# Nanobody substitutions against GEP4

The target was the mitochondrial phosphatidylglycerophosphatase GEP4.

Target sequence: MNISGTLNTLRLLYNPSLCKPSLVVPTFNDLPIPIHDSIKAVVLDKDNCIAFPHDDKIWPDYLQHWETLRSKYSNKALLIVSNTAGSNSDKDYSQAKLLEDKTGIPVLRHSTKKPGCHNEILDYFYRNKTITNPKEVAVVGDRLFTDILMANLMGSYGVWIRDGVKVSANPLSKFEKKLYNFLGF

Starting nanobody, numbered sequentially along the chain: DVQLVESGGGLVQPGGSLRLSCAASGFTFSNSGMGWFRQAPGKEREFIGAISGSGSSIYYAVSEKGRFTISRDNSKNTLYLQMNSLRPEDTAVYYCAADDYAVAWTEESDYDYWGQGTLVTVSS

Modelled complex:
């Protein structure tokens, strides 16, 4: 159960702008690099962002753009944050280690799930001296109610991957798209 | 306490081979990407290569030119560097390095833990 996601989603009842992205692109290949002049660190979602859902490798069509991203941002400036890999449900961090082997960048080890792990994300970048404030972080993901909500809660730059590798049949993902259109963002 | 202890250095003739070992303790070895670096007299430390936590990804500096092989044995908590066709310019102190992530890092600043080094001298 994602208690963090449930509690923070309730905040949308009072402030729907918390799910407003700073940038919307159809797929990872459409992500501008550099993302924005102010960005020094990038948080990446895995499923339907850089990888096919439930896969641990970079989607083959994205490989060239992935290498462009890695050349622009140092390895300690790129961080994968997943609600499965690296979470307290990831026994011995085996999923995180596999994902690191496959992608070549670190996976955050964290105890609170998205959108609530934003302090753990910021602590990682501060400890590595990658950033001086949260506005220097871009959060790239396919879900408004986790990734974009998290970006807005942390005061960071939210990039919504609208379509991803595969158009999602997930009812929550469909609702997010309807809500986005309804709110006229 | 994280400890990394290199061994296997010594004097070797040009064209010879050496196998260096790095014994690791104080952490879960398979969770850590490992690197090999060297420092020649009067020079800055330079990257040789790196290996991911599982050993599935290995990256070598262009300068090694296929003469060096990195491997690891996670059941023995040991990292290896096989060096072949050694030249006088390979004379250096060789260091192993580790980090908390399973990533094969290529920069010296990416590693938090370092061994004391083992001297390799290539001389006739």
């Amino acid at each position: 159960m994602n208690i963090s996601g449930t509690l923070n989603t309730l905040r949308l009842l009072y402030n729907p702008s918390l799910c407003k992205p700073s940038l919307v692109v159809p797929t990872f290949n459409d992500l501008p690099i550099p993302i924005h002049d102010s960005i020094k660190a990038v948080v990446l979602d895995k499923d339907n962002c850089i990888a096919f859902p439930h896969d641990d490798k970079i989607w083959p069509d994205y490989l060239q753009h992935w290498e462009t991203l890695r050349s622009k941002y140092s390895n300690k400036a790129l961080l994968i944050v997943s609600n499965t890999a690296g979470s307290n449900s990831d026994k011995d961090y085996s999923q995180a280690k596999l994902l690191e082997d496959k992608t070549g960048i670190p996976v955050l080890r964290h105890s609170t799930k998205k959108p609530g792990c934003h302090n753990e994300i910021l602590d990682y970048f501060y400890r590595n001296k990658t950033i001086t404030n949260p506005k220097e972080v871009a959060v790239v993901g396919d879900r408004l109610f986790t990734d974009i909500l998290m970006a807005n809660l942390m005061g960071s730059y939210g990039v919504w991957i609208r379509d991803g590798v595969k158009v999602s049949a997930n009812p929550l993902s469909k609702f997010e798209k309807k809500l986005y259109n309804f709110l006229g963002f | 306490d994280v400890q990394l202890v290199e061994s296997g250095g010594g004097l070797v003739q040009p064209g010879g081979s050496l196998r260096l070992s790095c014994a690791a303790s104080g952490f879960t070895f398979s969770n850590s990407g490992m690197g090999w670096f060297r420092q020649a007299p009067g020079k800055e430390r330079e990257f040789i290569g790196a290996i991911s936590g599982s050993g599935s990804s290995i990256y070598y500096a262009v300068s090694e030119k296929g003469r060096f092989t990195i491997s690891r044995d996670n059941s023995k908590n040991t990292l290896y560097l096989q060096m072949n066709s050694l030249r006088p310019e390979d004379t250096a102190v060789y260091y192993c390095a580790a980090d908390d992530y399973a990533v094969a890092w290529t920069e010296e600043s990416d590693y938090d833990y370092w061994g004391q080094g083992t001297l390799v001298t290539v001389s006739s």

All structures and binding effects described here were predicted by computation, and none was measured.

## The binder's CDR loops and the target surface around P106

Trial 1 combined N31D and D110Y. Binder N31 had hydrogen-bonded to target K97, while binder D110 lay against target K76 with a backbone hydrogen bond. The predicted grip loosened sharply. No reliable pose emerged, so neither substitution could be singled out.

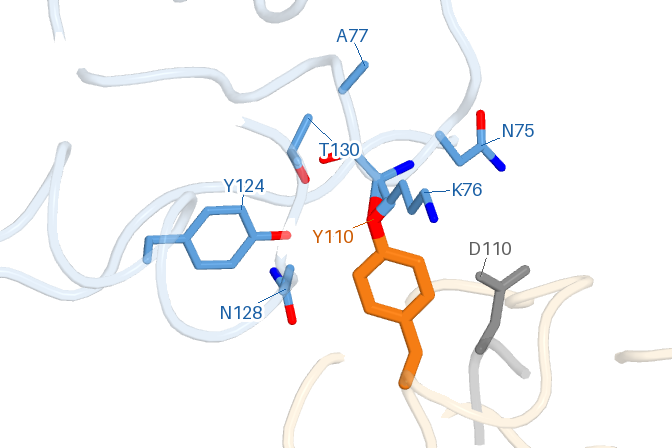
D110Y near target N75 and K76, with the old side chain gray, the new one orange and target residues blue. Here and below, any dashes link polar atoms that lie close in one sampled model; the text goes by what most predictions agree on, which may be fewer bonds.

Trial 2 paired S54D with Y101I. Binder S54 had hydrogen-bonded to target D101, and binder Y101 had rested on target E100, P106, R109 and Y124. The computed binding call was a large loss. The complex could not be placed with confidence; charge repulsion from target D101 and removal of the aromatic ring were both plausible causes.

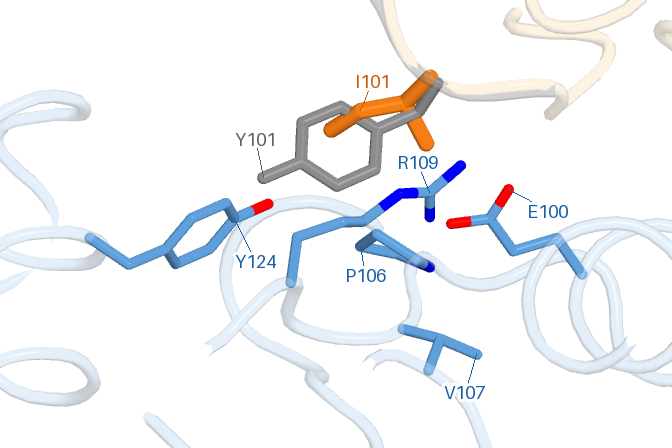
Y101I laid onto the earlier design's pose, beside target E100, P106, R109 and Y124.

Trial 3 tried Y101W alone, replacing the same tyrosine in its niche by target P106 and Y124. The change seemed to hurt predicted binding. There was no dependable pose, though the larger indole may have fitted the niche poorly.

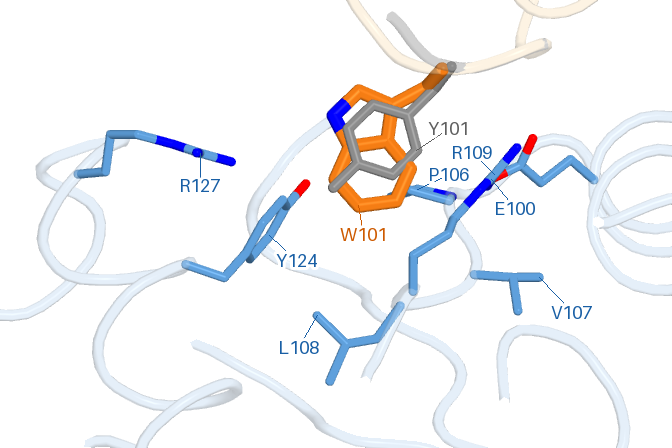
Y101W among target P106, R109 and Y124.

Trial 4 made S56G and Y101F. Binder S56 had only grazed target D101, and binder Y101 had occupied the same niche. Predicted binding stayed about level, and the starting design remained the current lead. Binder F101 kept target E100, P106 and Y124 but lost R109, while binder D112 gained a salt bridge to target K76. These shifts may have offset each other.

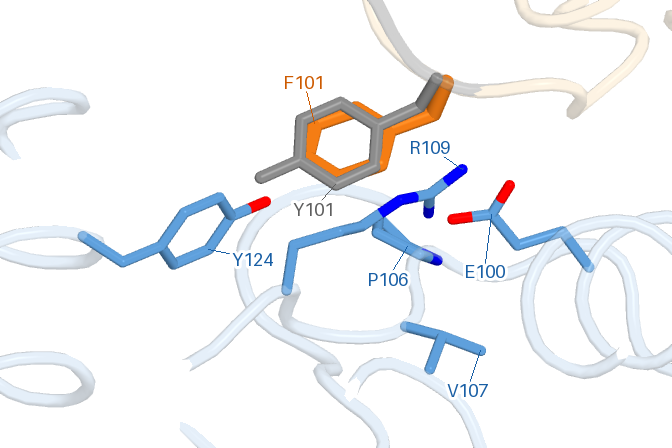
Y101F with target E100, P106, R109 and Y124.

Trial 5 introduced A102S and W105Y. Binder A102 had met target E100 through packing and a backbone hydrogen bond, and binder W105 had covered target N75, K76 and P106. Predicted affinity improved greatly, and this variant became the current lead.

Binder S102 kept the backbone bond and leaned on target K97, while the smaller Y105 retained target N75 and K76. Binder S56 and S57 gained hydrogen bonds to target D101, and binder N31 lost its packing against target K97. Together, the substitutions may have let CDR2 settle closer.

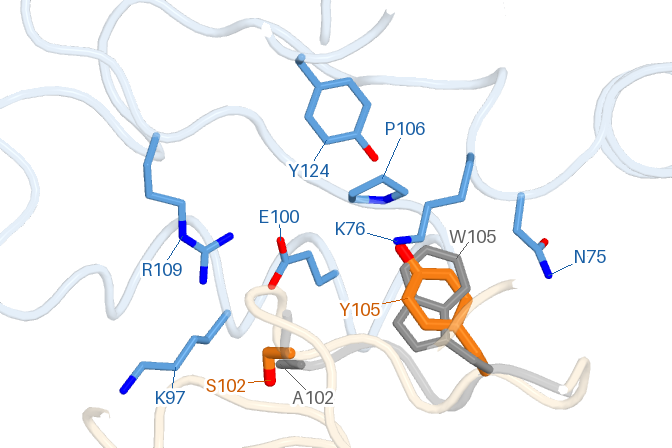
W105Y and A102S beside target N75, K76, K97 and E100.

Trial 6 altered the new lead with S30E and V103N. Binder S30 had brushed target K97, and binder V103 had nestled against target E100, G104, I105 and P106. The modelled grip became far weaker, with no credible pose. One possible cost was burying a polar amide where valine had made nonpolar contact.

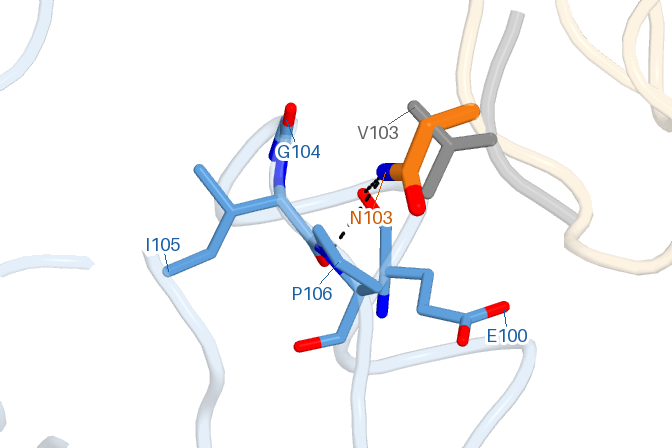
V103N against target E100, G104, I105 and P106.

## The target's K97 and R109 region

Trial 7 tested S30T, where the binder's serine had scarcely reached target K97. The predicted binding call was essentially no change, and the substitution was not kept. Threonine made equally faint contact, suggesting that its extra methyl group found little to touch.

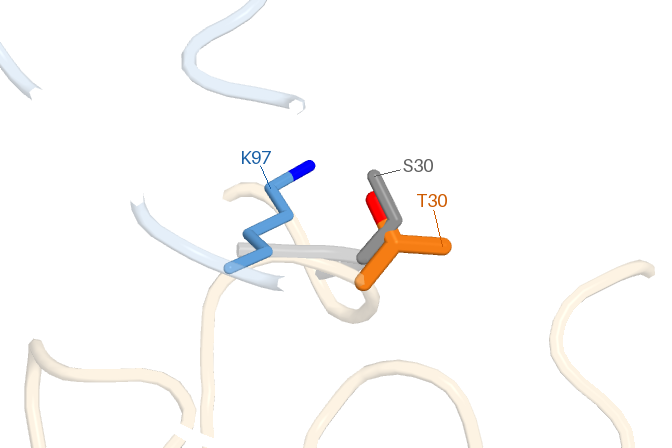
S30T near target K97.

Trial 8 made Y101F alone. In the current lead, binder Y101 lay against target P106, V107, R109 and Y124. The change appeared to hurt binding in the model. Phenylalanine touched target E100 but again lost R109. Binder S57 also lost its hydrogen bond to target D101, and binder V103 and Y105 came away from target P106 and K76, respectively. The hydroxyl may have helped seat the loop, an effect perhaps masked in trial 4 by S56G or the different background.

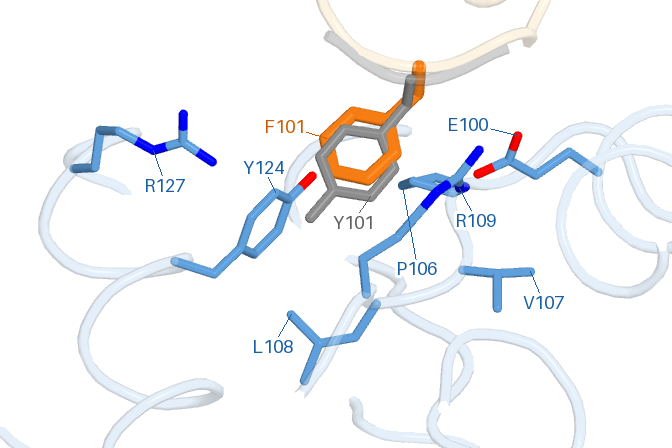
Y101F among target P106, V107, R109 and Y124.

Trial 9 combined N31Q and S57K. Binder N31 and S57 had hydrogen-bonded to target K97 and D101, respectively. Predicted binding went up, and both substitutions entered the current lead. Binder Q31 hydrogen-bonded to the target's D92 backbone and to R109, and lay against its Y93 and K97. Binder K57 rested on target D101. Glutamine's longer reach and lysine's positive charge beside an acid could each have contributed.

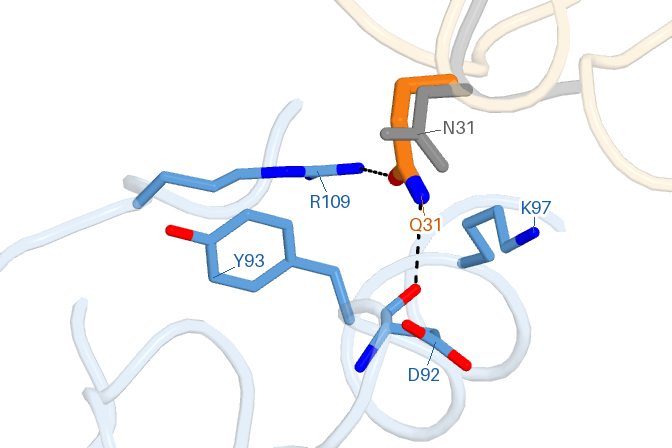
N31Q with target D92, Y93, K97 and R109.

Trial 10 made Q31G and S102A. Binder Q31 had spanned target D92, Y93, K97 and R109, while binder S102 touched target K97 and E100. Expected affinity weakened greatly. Glycine kept only a glancing contact with target K97, whereas alanine preserved the serine's contacts. Binder Y101 gained target E100, but binder K57 and D110 lost target D101 and N75, respectively. Removal of the glutamine's network seemed the likelier cause, although it was not tested separately.

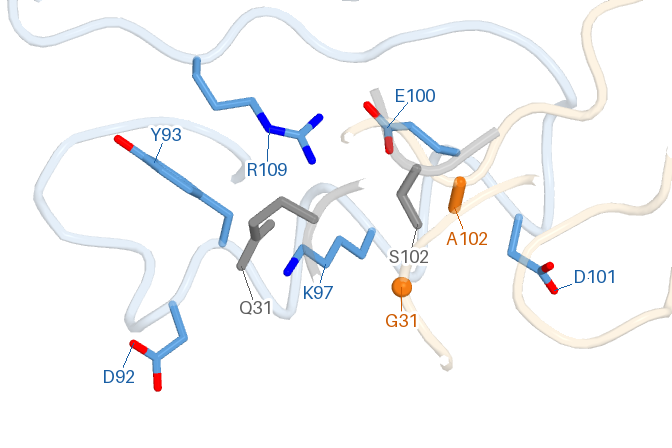
S102A and Q31G near target D92, Y93, K97, E100 and R109.

## The binder's CDR3 and the target's N75, K76 and P106

Trial 11 paired D99E with Y105W. Binder D99 had formed a salt bridge with target K76, and binder Y105 had lain across target N75 and K76. The computed grip loosened severely, and no trustworthy pose remained. Two larger side chains may have crowded the same lysine.

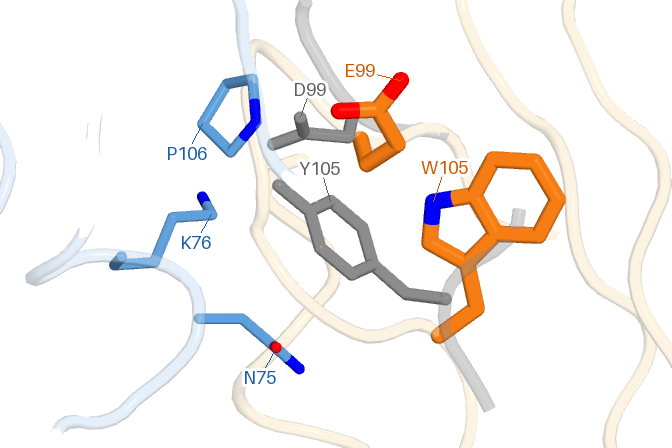
Y105W and D99E laid onto the earlier design's pose, by target N75, K76 and P106.

Trial 12 introduced S30W and V103L. Binder S30 had skimmed target K97, and binder V103 had sat on target E100, G104, I105 and P106. The modelled binding call was a heavy loss. Leucine kept valine's partners, tryptophan reached target D92 and K97, and binder S102 added a hydrogen bond to target E100. However, binder Q31 lost its bond to target D92 and its packing on K97, and binder S52 lost its bond to target D101. Tryptophan may have displaced the neighbouring glutamine, though leucine's bulk could also have mattered.

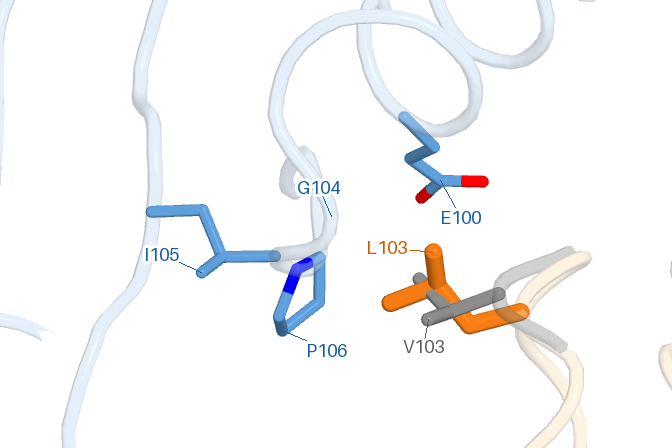
V103L against target E100, G104, I105 and P106.

Trial 13 made S102D and D112Y. Binder S102 had contacted target K97 and E100, and binder D112 had been salt-bridged to target K76. The pair seemed to hurt predicted binding badly. No pose was certain enough to interpret, but adding an acid near target E100 and removing one from beside target K76 were both plausible electrostatic costs.

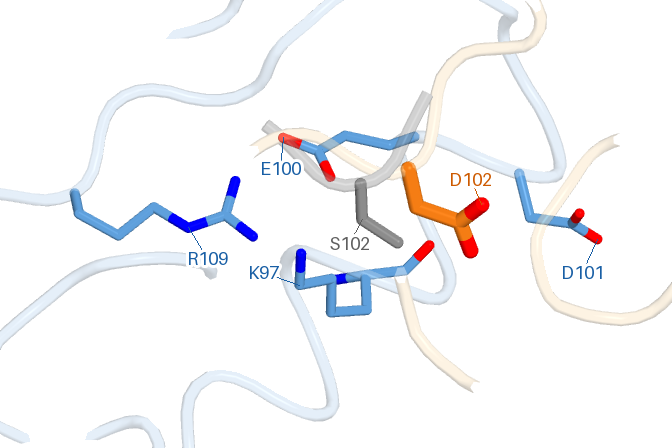
S102D near target K97, E100 and D101.

Trial 14 combined S52N and Y105L. Binder S52 had hydrogen-bonded to target D101, and the binder's Y105 ring had covered target N75 and K76. Computed binding went down steeply, without a reliable pose. Asparagine may have been too long for the serine's bond, and leucine lacked the ring's flat face.

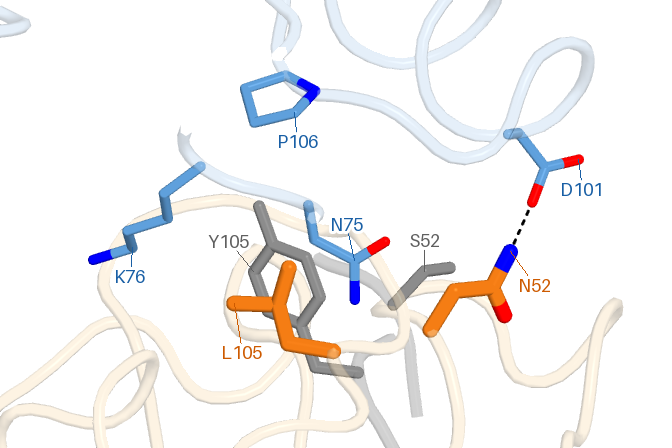
Y105L and S52N with target N75, K76 and D101.

Trial 15 made Y101F and Y105V. Binder Y101 had touched target P106, V107, R109 and Y124, and binder Y105 had met target N75 and K76. Predicted affinity fell a long way, and the pose was unresolved. Y101F had already cost binding in trial 8, and the short valine may have compounded that.

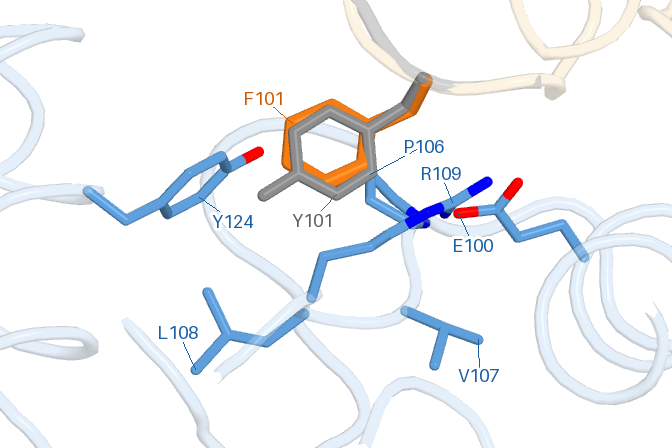
Y101F beside target P106, V107, R109 and Y124.

Trial 16 tested Y105W alone, replacing the binder's ring on target N75 and K76. The predicted grip loosened. Tryptophan kept both partners and added target P106, while binder S102 gained a hydrogen bond to target E100, so the contacts did not explain the loss. The result did suggest that tyrosine had contributed to the gain in trial 5.

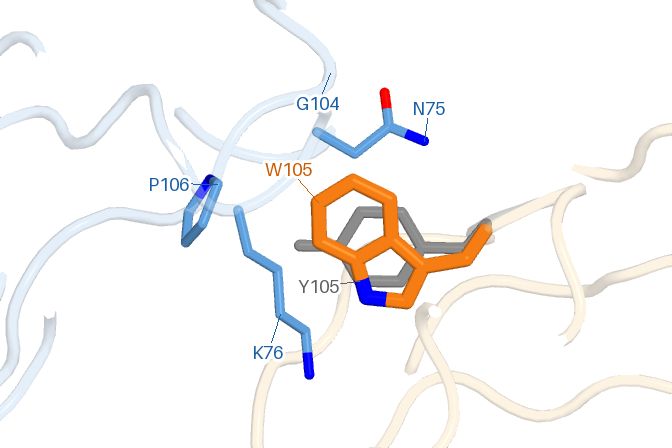
Y105W by target N75, K76 and P106.

## The binder's CDR2 and the target's D101

Trial 17 made S54T, where the binder's serine had hydrogen-bonded to target D101. The computed binding call was a gain, and the variant became the current lead. Threonine kept the bond and added packing against target K97. Binder S30 gained a backbone hydrogen bond to that lysine, while binder D110 lost its packing on target N75. The added methyl probably supplied contact without sacrificing the hydroxyl.

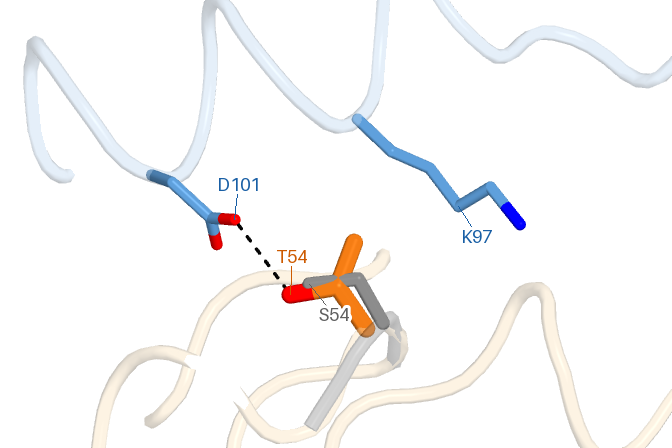
S54T with target K97 and D101.

Trial 18 paired T54D with D110E. Binder T54 had engaged target K97 and D101, while binder D110 made a hydrogen bond to target N75 and a backbone one to K76. The changes seemed to hurt modelled binding greatly, leaving no convincing pose. As in trial 2, aspartate may have been repelled by target D101, and the longer glutamate could also have fitted poorly.

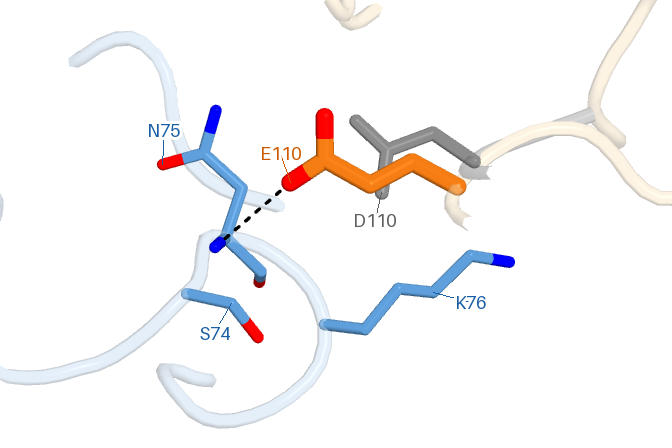
D110E near target S74, N75 and K76.

## The whole interface

The best design came from trial 17. It carried N31Q, S54T, S57K, A102S and W105Y, and was predicted to bind far better than the start, with a confidently modelled interface.

Final sequence: DVQLVESGGGLVQPGGSLRLSCAASGFTFSQSGMGWFRQAPGKEREFIGAISGTGSKIYYAVSEKGRFTISRDNSKNTLYLQMNSLRPEDTAVYYCAADDYSVAYTEESDYDYWGQGTLVTVSS

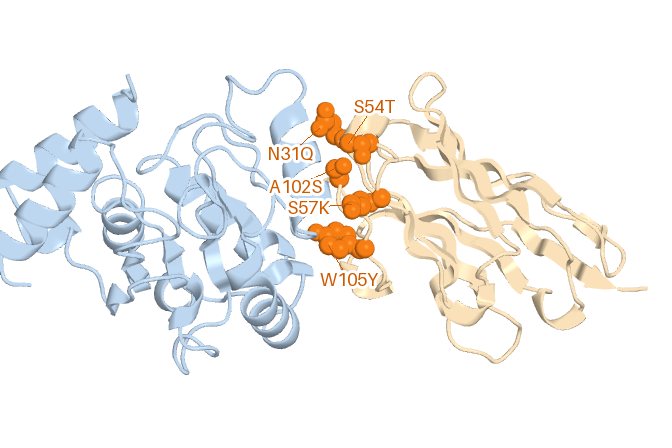
The final complex, with the target pale blue, the binder pale orange and side chains that differ from the start as orange spheres.

In the binder's CDR3, the predictions favored tyrosine at 101 against target P106, V107, R109 and Y124, and a compact valine at 103 on target G104 to P106. Tyrosine at binder 105 suited target N75 and K76, supported by aspartates at binder 99 and 110. Serine at binder 102 accompanied a large gain but was never isolated.

In CDR1 and CDR2, the predictions favored a long, neutral amide at 31 reaching target D92 and R109, and small hydroxyl side chains at 52, 54 and 56 around target D101. Threonine was preferred at binder 54, while lysine at 57 was tested only alongside Q31.

The predictions argued against tryptophan at binder 101 or 105, and against phenylalanine at 101. With less certainty, since these came in pairs, they also disfavored acids facing target E100 or D101, aliphatic replacements for either tyrosine, bulk at binder 30, and changes to binder V103 or the aspartates around target K76.